Student: The target is an RmlC-type cupin domain-containing protein from Pseudomonadota, and its site spans several strands and adjoining loops.

Target: MIVDENMPNLADIKPEDRRVSNIRNGKFVTLISDGVEDGSVLQLNDDKPLGTGFHIYRMAAGETTVAHQHASDEEFYIIEGDIIDHDVTRYGAGDLVWLRKGTEHTSYSPNGCLIVVYLEA

Starting antibody Fv: VH: EVQLVQSGAEVKKPGESLKISCKGSGYTSKHNFIGWVRQMPGKGLEWMGIINVNYGGSRYSPSFQGQVTISADKSITTAYLQWSSLKASDTAMYYCARLGEGNAFHYWGQGTLVTVSS VL: DIVMTQTPLSSPVTLGQPASISCRSSQSLSGEFVNNGVSWLQQRPGQPPRLLIYDVSKRFSGVPDRFSGSGAGTDFTLKISRVEAEDVGVYYCMQSVGQPPTFGGGTKVEIK

Here is the predicted structure of the unmutated complex.
Amino acid sequence: MIVDENMPNLADIKPEDRRVSNIRNGKFVTLISDGVEDGSVLQLNDDKPLGTGFHIYRMAAGETTVAHQHASDEEFYIIEGDIIDHDVTRYGAGDLVWLRKGTEHTSYSPNGCLIVVYLEA
Amino acid sequence: EVQLVQSGAEVKKPGESLKISCKGSGYTSKHNFIGWVRQMPGKGLEWMGIINVNYGGSRYSPSFQGQVTISADKSITTAYLQWSSLKASDTAMYYCARLGEGNAFHYWGQGTLVTVSS
Amino acid sequence: DIVMTQTPLSSPVTLGQPASISCRSSQSLSGEFVNNGVSWLQQRPGQPPRLLIYDVSKRFSGVPDRFSGSGAGTDFTLKISRVEAEDVGVYYCMQSVGQPPTFGGGTKVEIK
């Protein structure tokens, strides 16, 4: 066996410093916004309030979101499905979306959707 | 009972303006998405565009962008389709329909026949 | 635009016999995590369209169970298990997965 003398001498990442989940079998938890259910999320970084930072967001078919004015920019990517904002702008699979801080919207997901979201707390 | 009631048939000449209506009843919802669908004589169905009656935003099929205006009056739960200058080729039946689960049109109006002839 | 190709154009059927209508999309409509946005409409003579089936296979309220939908990918089917006189009309498939929503060209069902 030949050992490459230039191999990095890196420590293993500790179990408490790594979390991995797959959208196919991960545990989505209900998101509560203003006292009501507002879809569900798969979020690994528990240093961020639920529904902030980097997470996966899911809506069932026919669900609406709670209207909320964003204190920071919101960015998201549609993995599957669609969302129609109140102004009828539609986002579908493959769309990358940026919403400027201060925007307010409420949305409807006719087919349901699965979205990657980044929202600073 | 959900109902969409459209305004009556219209006979117009080329170049005239027209506004037809679709009044909804029998439902309450945060969103009220109403689509407009054209059916030319002896032909199939064509999606024209959609509006959220509760908020007034509209979106159009590329084929109809700039050809028609879709608007709404939330206070009477009514969507409108209008032309600033009709053409003979606008002769068709026009339906409104309410969007629901599955991106399907769950409820349809009775239709408004528009005839444009010189 | 996604093209929906519907066959046959006309389907003459003996009362009480089945009818089958096919719709093929120009690109896959199937999702792994979400419902397909495929629906079927019936338009009886002189009437507006009426929703029969949404999400490929779900019957709309009040639609008789002789109507069923199936399919995946690019191929979708509406079946009428036993055609009745009131089933005469034109049937349309519709996709709303892509934008704009598009309809098939229609299939006329008639009694022979």

Tutor: Every structure, gain, loss and tie here is a computational estimate, not a measurement. Binder residues carry VH or VL and are numbered sequentially along each chain; all others belong to the target. Each round builds on the reference, the best design so far.

Student: Compared with the start, does VH Tyr55→Lys/VH Asn103→Ile improve binding?

Tutor: No, predicted binding declines sharply. Originally, VH Tyr55 rests against His86 and Thr106, while VH Asn103 hydrogen-bonds to Asp82 and touches Pro110 and Asn111. The variant cannot be placed reliably, and neither replacement can be blamed alone.

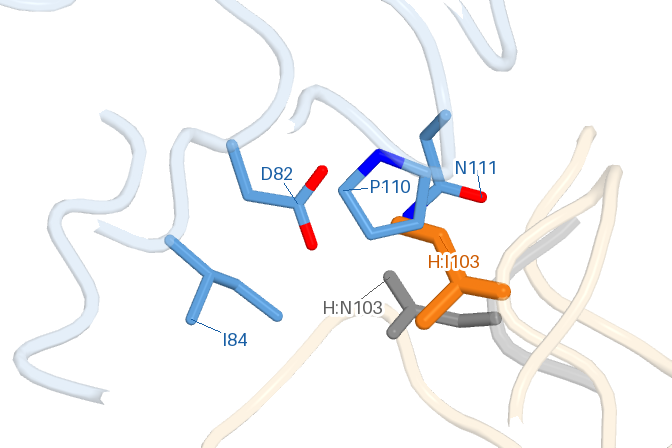
VH Asn103→Ile overlaid on the earlier pose near Asp82, Pro110 and Asn111, with the old side chain gray, the new orange and target residues blue. Here and below, any dashes link polar atoms that lie close in one sampled model; some don't hold up in repeat predictions, and the text doesn't count them.

Student: Can I order VH His31→Leu without worrying about losing binding?

Tutor: No, binding is expected to drop steeply. The histidine nestles among Thr64, His86, Thr106, Ser107 and Tyr108, hydrogen-bonding to Thr106 and the Ser107 backbone. Leucine yields no dependable pose; its branched shape may fit poorly.

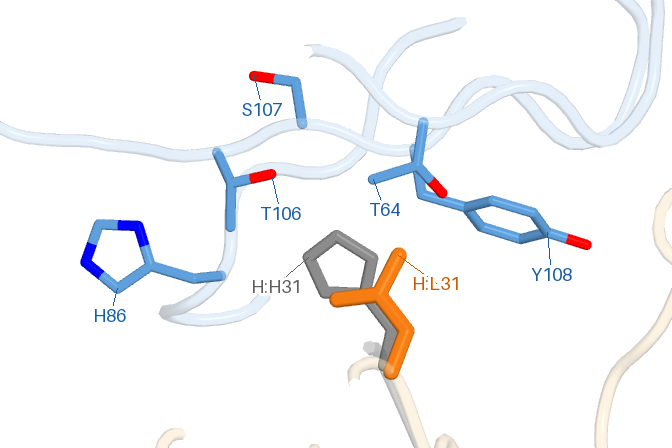
VH His31→Leu among Thr64, His86, Thr106 and Tyr108.

Student: Assume VL Phe33→Leu/VL Gly37→Leu is introduced. Is binding predicted to drop?

Tutor: Yes, greatly. VL Phe33 lies against Ile23, Arg24, Glu80 and Leu114, while VL Gly37 grazes Asn111. Losing the ring or crowding the glycine's space could hurt, but the variant's placement is too uncertain to tell.

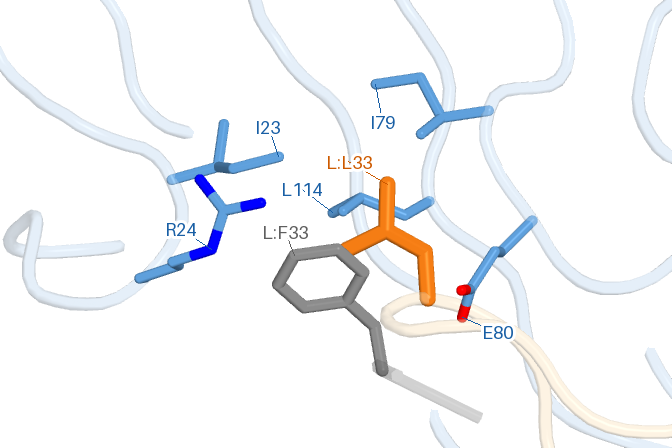
VL Phe33→Leu overlaid on the earlier pose near Ile23, Arg24, Glu80 and Leu114.

Student: Is VL Gly31→Lys/VL Gln99→Asp predicted to bind more strongly?

Tutor: Yes, it appears stronger and becomes the reference. Lysine leans on Glu80, which glycine hardly reaches, and aspartate keeps glutamine's contact with Arg90. Both pair opposite charges, which may help, though their shares are unknown. Asn111 also trades packing with VH Asn103 for VL Asn35.

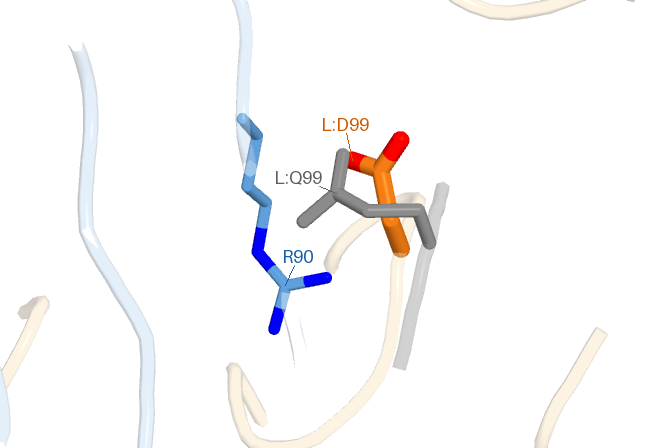
VL Gln99→Asp beside Arg90.

Student: Does VH Asn103→Ile/VL Val34→Gly compromise binding relative to the reference?

Tutor: Yes, predicted binding weakens. Isoleucine touches Asp82 without the hydrogen bond. Glycine gives up valine's backbone hydrogen bond to Glu80 and its contacts with Glu80, Gly81, Gly112 and Cys113. Its neighbors lose contacts too, suggesting a loosened CDR-L1.

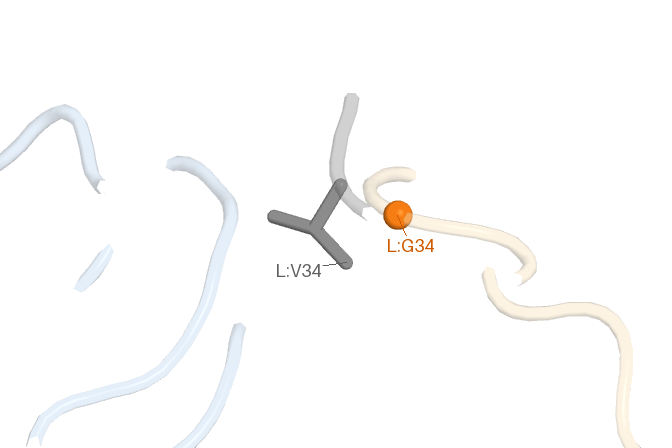
VL Val34→Gly, with the earlier binder overlaid on the new pose.

Student: Against the reference, does VL Val34→Ile improve binding?

Tutor: No, modelled binding declines. Isoleucine keeps valine's contacts and reaches Asn111, but VL Asn35 loses its packing and backbone hydrogen bond there. The extra carbon may displace that neighbor.

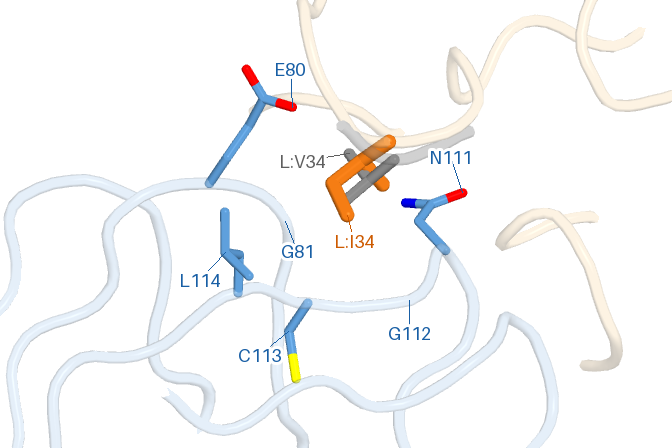
VL Val34→Ile near Glu80, Gly81, Asn111 and Cys113.

Student: Can I order VH Asn103→Ser without losing binding?

Tutor: Yes, predicted binding improves, making this the reference. Asparagine's Asp82 hydrogen bond and Pro110 packing give way to glancing contacts. That doesn't explain the gain; perhaps a small polar residue fits with less strain.

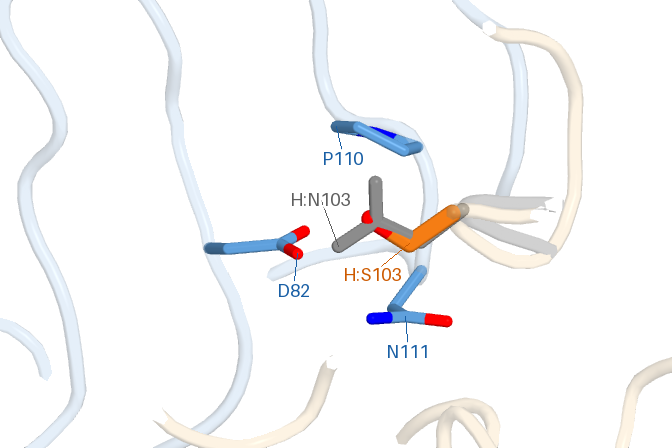
VH Asn103→Ser near Asp82, Pro110 and Asn111.

Student: Suppose VH Asn52→Phe is introduced. Is binding predicted to drop?

Tutor: Yes, severely. Phenylalanine still touches His86 but loses asparagine's hydrogen bond to that backbone. VH His31 also lets go of His86 and Thr106, so the bulky ring probably disturbs the adjacent patch.

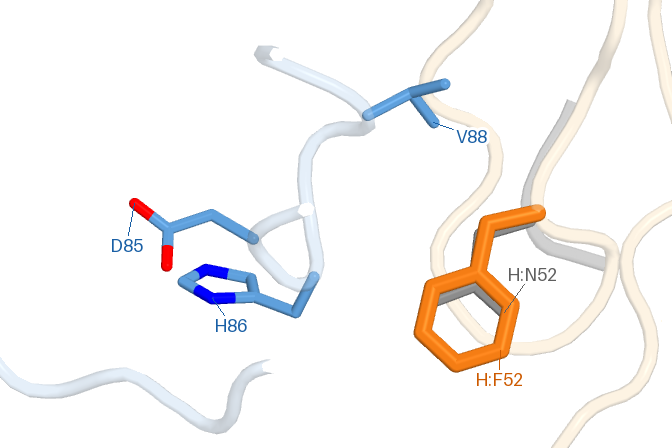
VH Asn52→Phe near Asp85, His86 and Val88.

Student: Is VH Glu101→Phe/VL Phe33→Val predicted to bind more strongly?

Tutor: No, it appears far weaker. Both backbone hydrogen bonds survive, but VH Phe101 lacks glutamate's Ala61 contact, and VL Val33 cannot reach Ile23 or Arg24. VL Glu32 also sits near the like-charged Glu80. Any of these could contribute.

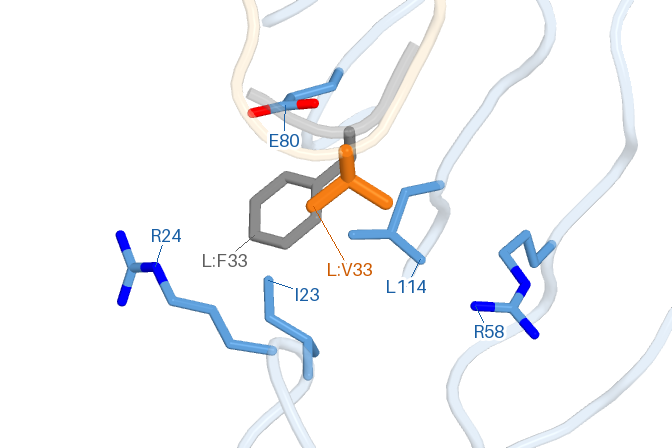
VL Phe33→Val near Ile23, Arg24, Glu80 and Leu114.

Student: Does VL Glu32→Gly compromise binding?

Tutor: Yes, the computed loss is large. The salt bridge to Arg24 and the backbone hydrogen bond to Glu80 both vanish. Glutamate likely supplies a matching charge while keeping the loop steadier than glycine can.

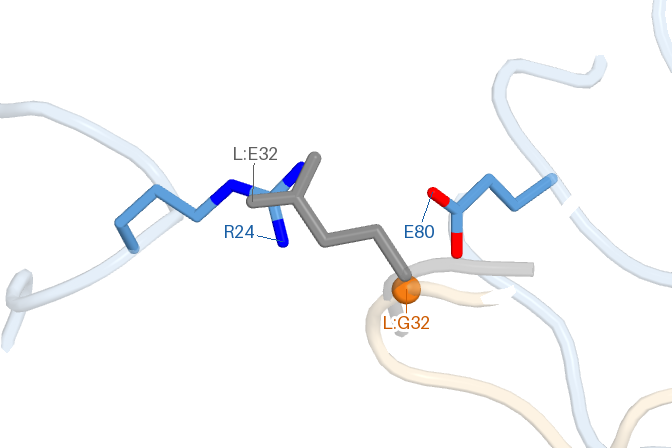
VL Glu32→Gly beside Arg24 and Glu80.

Student: Compared with the reference, does VH His31→Met improve binding?

Tutor: No, predicted binding is on a par, so histidine stays. Methionine covers the same residues without the Thr106 hydrogen bond. Given leucine's result, shape seems to matter more than that bond, with an unbranched, flexible chain able to adapt.

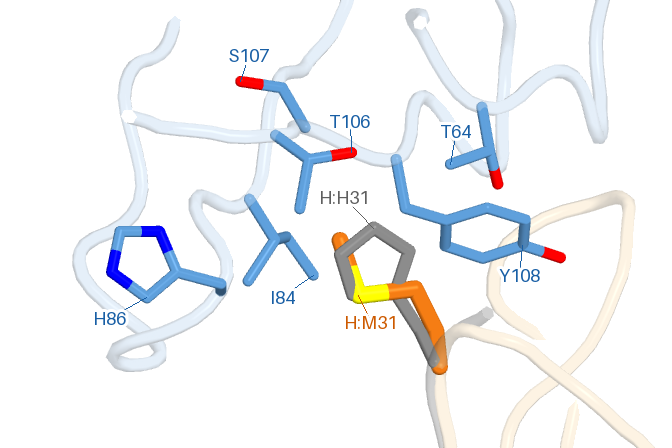
VH His31→Met among Thr64, His86, Thr106 and Tyr108.

Student: Can I order VH Arg59→Met without sacrificing binding?

Tutor: No, binding is expected to drop. Methionine still touches Val88 but loses arginine's hydrogen bond to that backbone and its Arg90 contact; VH Phe33 also leaves Val88. This strand apparently favors a hydrogen-bond donor.

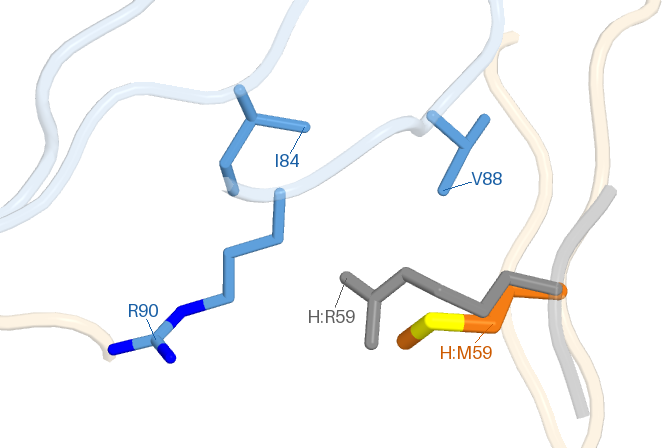
VH Arg59→Met near Ile84, Val88 and Arg90.

Student: Assume VH Phe33→Leu is introduced. Is binding predicted to drop?

Tutor: No, it's predicted to stay level, and the reference stands. Leucine keeps Ile84 and Tyr108 while losing Val88, suggesting that a smaller hydrophobic side chain suffices.

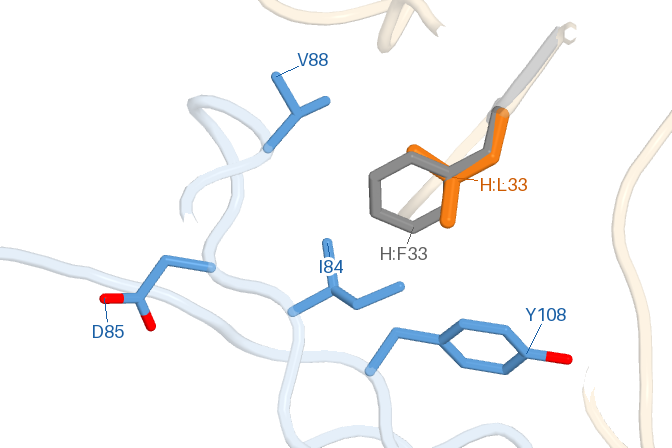
VH Phe33→Leu near Ile84, Val88 and Tyr108.

Student: Is VL Ser96→Gly predicted to bind more strongly?

Tutor: Yes, it appears stronger and is carried forward. Serine only brushes Asp82, Arg90 and Asn111, whereas glycine's backbone hydrogen-bonds to Asn111. Removing the side chain may let CDR-L3 settle into that bond.

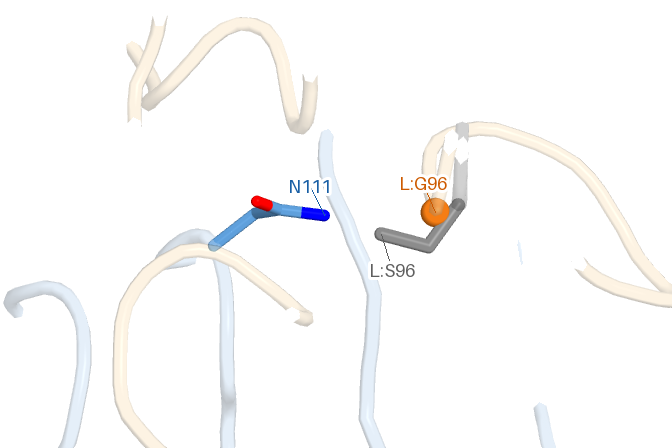
VL Ser96→Gly beside Asn111.

Student: Does VL Asn35→Ser compromise binding?

Tutor: No, it's predicted to match the reference, which stays. Both residues touch Asn111 and bond to it backbone to backbone, which plausibly makes the side chain less important.

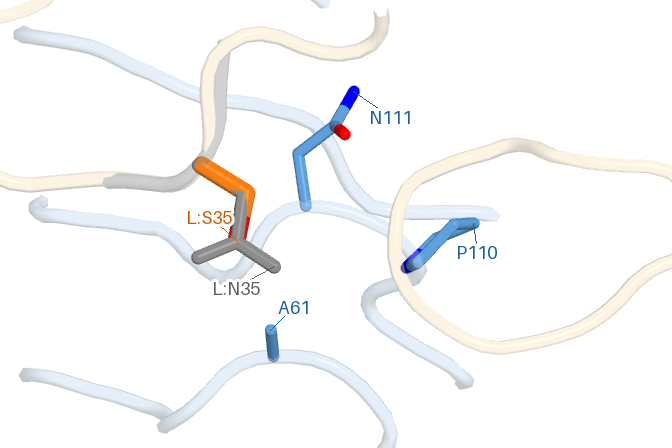
VL Asn35→Ser near Ala61, Pro110 and Asn111.

Student: Against the reference, does VH Ser103→Asp/VL Asp99→Phe improve binding?

Tutor: No, computed binding falls sharply. Unlike serine, VH Asp103 forms an Arg90 salt bridge and an Asn111 hydrogen bond, but it puts negative charge beside Asp82. VL Phe99 loses aspartate's Arg90 contact, and VH Arg59 loses its Val88 hydrogen bond. Repulsion and these losses may outweigh the gains, though neither replacement is isolated.

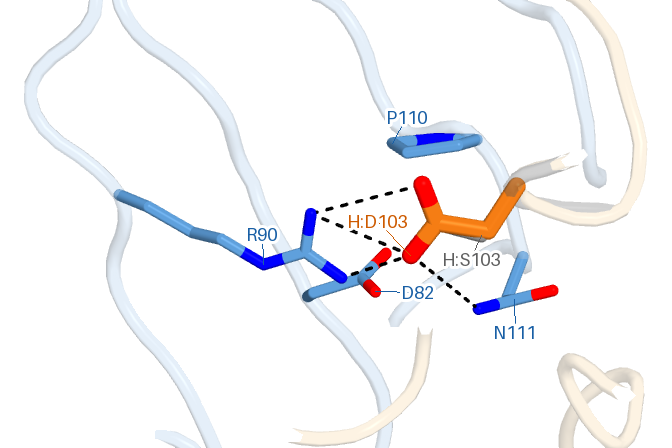
VH Ser103→Asp near Asp82, Arg90 and Asn111.

Student: Can I order VH Glu101→Pro/VL Asn35→Asp without losing binding?

Tutor: Yes, predicted binding holds steady, leaving the reference unchanged. Proline gives up glutamate's backbone hydrogen bond to Tyr108 and close contact with Ala61 and Gly62. VL Asp35 keeps Asn111 and picks up Ala61, while VH Leu99 and VH Ser103 engage Pro110 and Asn111 respectively, perhaps compensating.

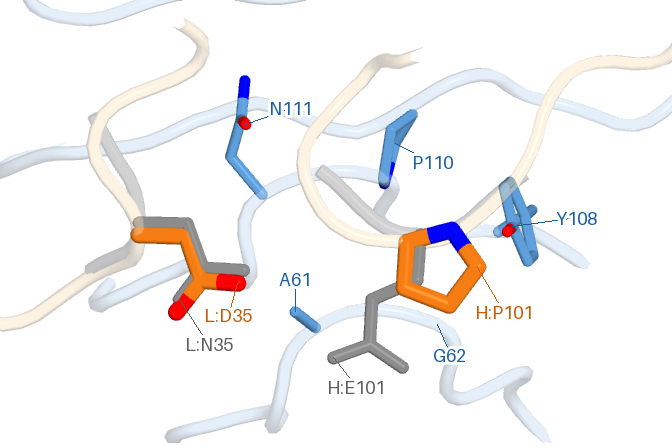
VH Glu101→Pro/VL Asn35→Asp near Ala61, Tyr108 and Asn111.

Student: Which design is best overall?

Tutor: The one carrying VH Asn103→Ser/VL Gly31→Lys/VL Ser96→Gly/VL Gln99→Asp. It is predicted to bind far better than the start, with a confidently modelled interface.

Final design: VH: EVQLVQSGAEVKKPGESLKISCKGSGYTSKHNFIGWVRQMPGKGLEWMGIINVNYGGSRYSPSFQGQVTISADKSITTAYLQWSSLKASDTAMYYCARLGEGSAFHYWGQGTLVTVSS VL: DIVMTQTPLSSPVTLGQPASISCRSSQSLSKEFVNNGVSWLQQRPGQPPRLLIYDVSKRFSGVPDRFSGSGAGTDFTLKISRVEAEDVGVYYCMQGVGDPPTFGGGTKVEIK

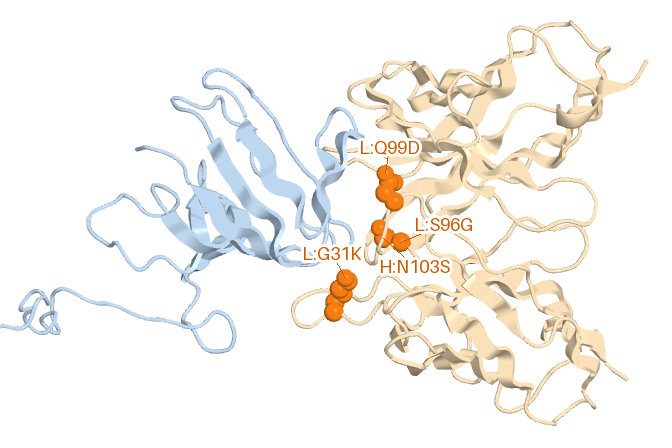
The final complex, with the target pale blue, the binder pale orange and side chains differing from the start as orange spheres.

Student: What does this target want from a binder?

Tutor: The predictions favor a CDR-L1 whose backbone grips Glu80, with acidic VL Glu32 facing Arg24, compact VL Val34, and probably aromatic VL Phe33 reaching Ile23. As a pair, VL Lys31 and VL Asp99 suit the opposite charges of Glu80 and Arg90. Near Asp82 and Asn111, small residues fare best: VH Ser103 and VL Gly96.

Elsewhere, they favor histidine or methionine at VH 31, phenylalanine or leucine at VH 33, and hydrogen bonds from VH Asn52 and VH Arg59 to the His86 and Val88 backbones.

They disfavor leucine at VH 31, a bulky ring at VH 52, methionine at VH 59, glycine at VL 32 and extra bulk at VL 34. Shrinking VL 33 or VL 34 and placing an acid beside Asp82 also look risky, though that evidence comes only from paired replacements.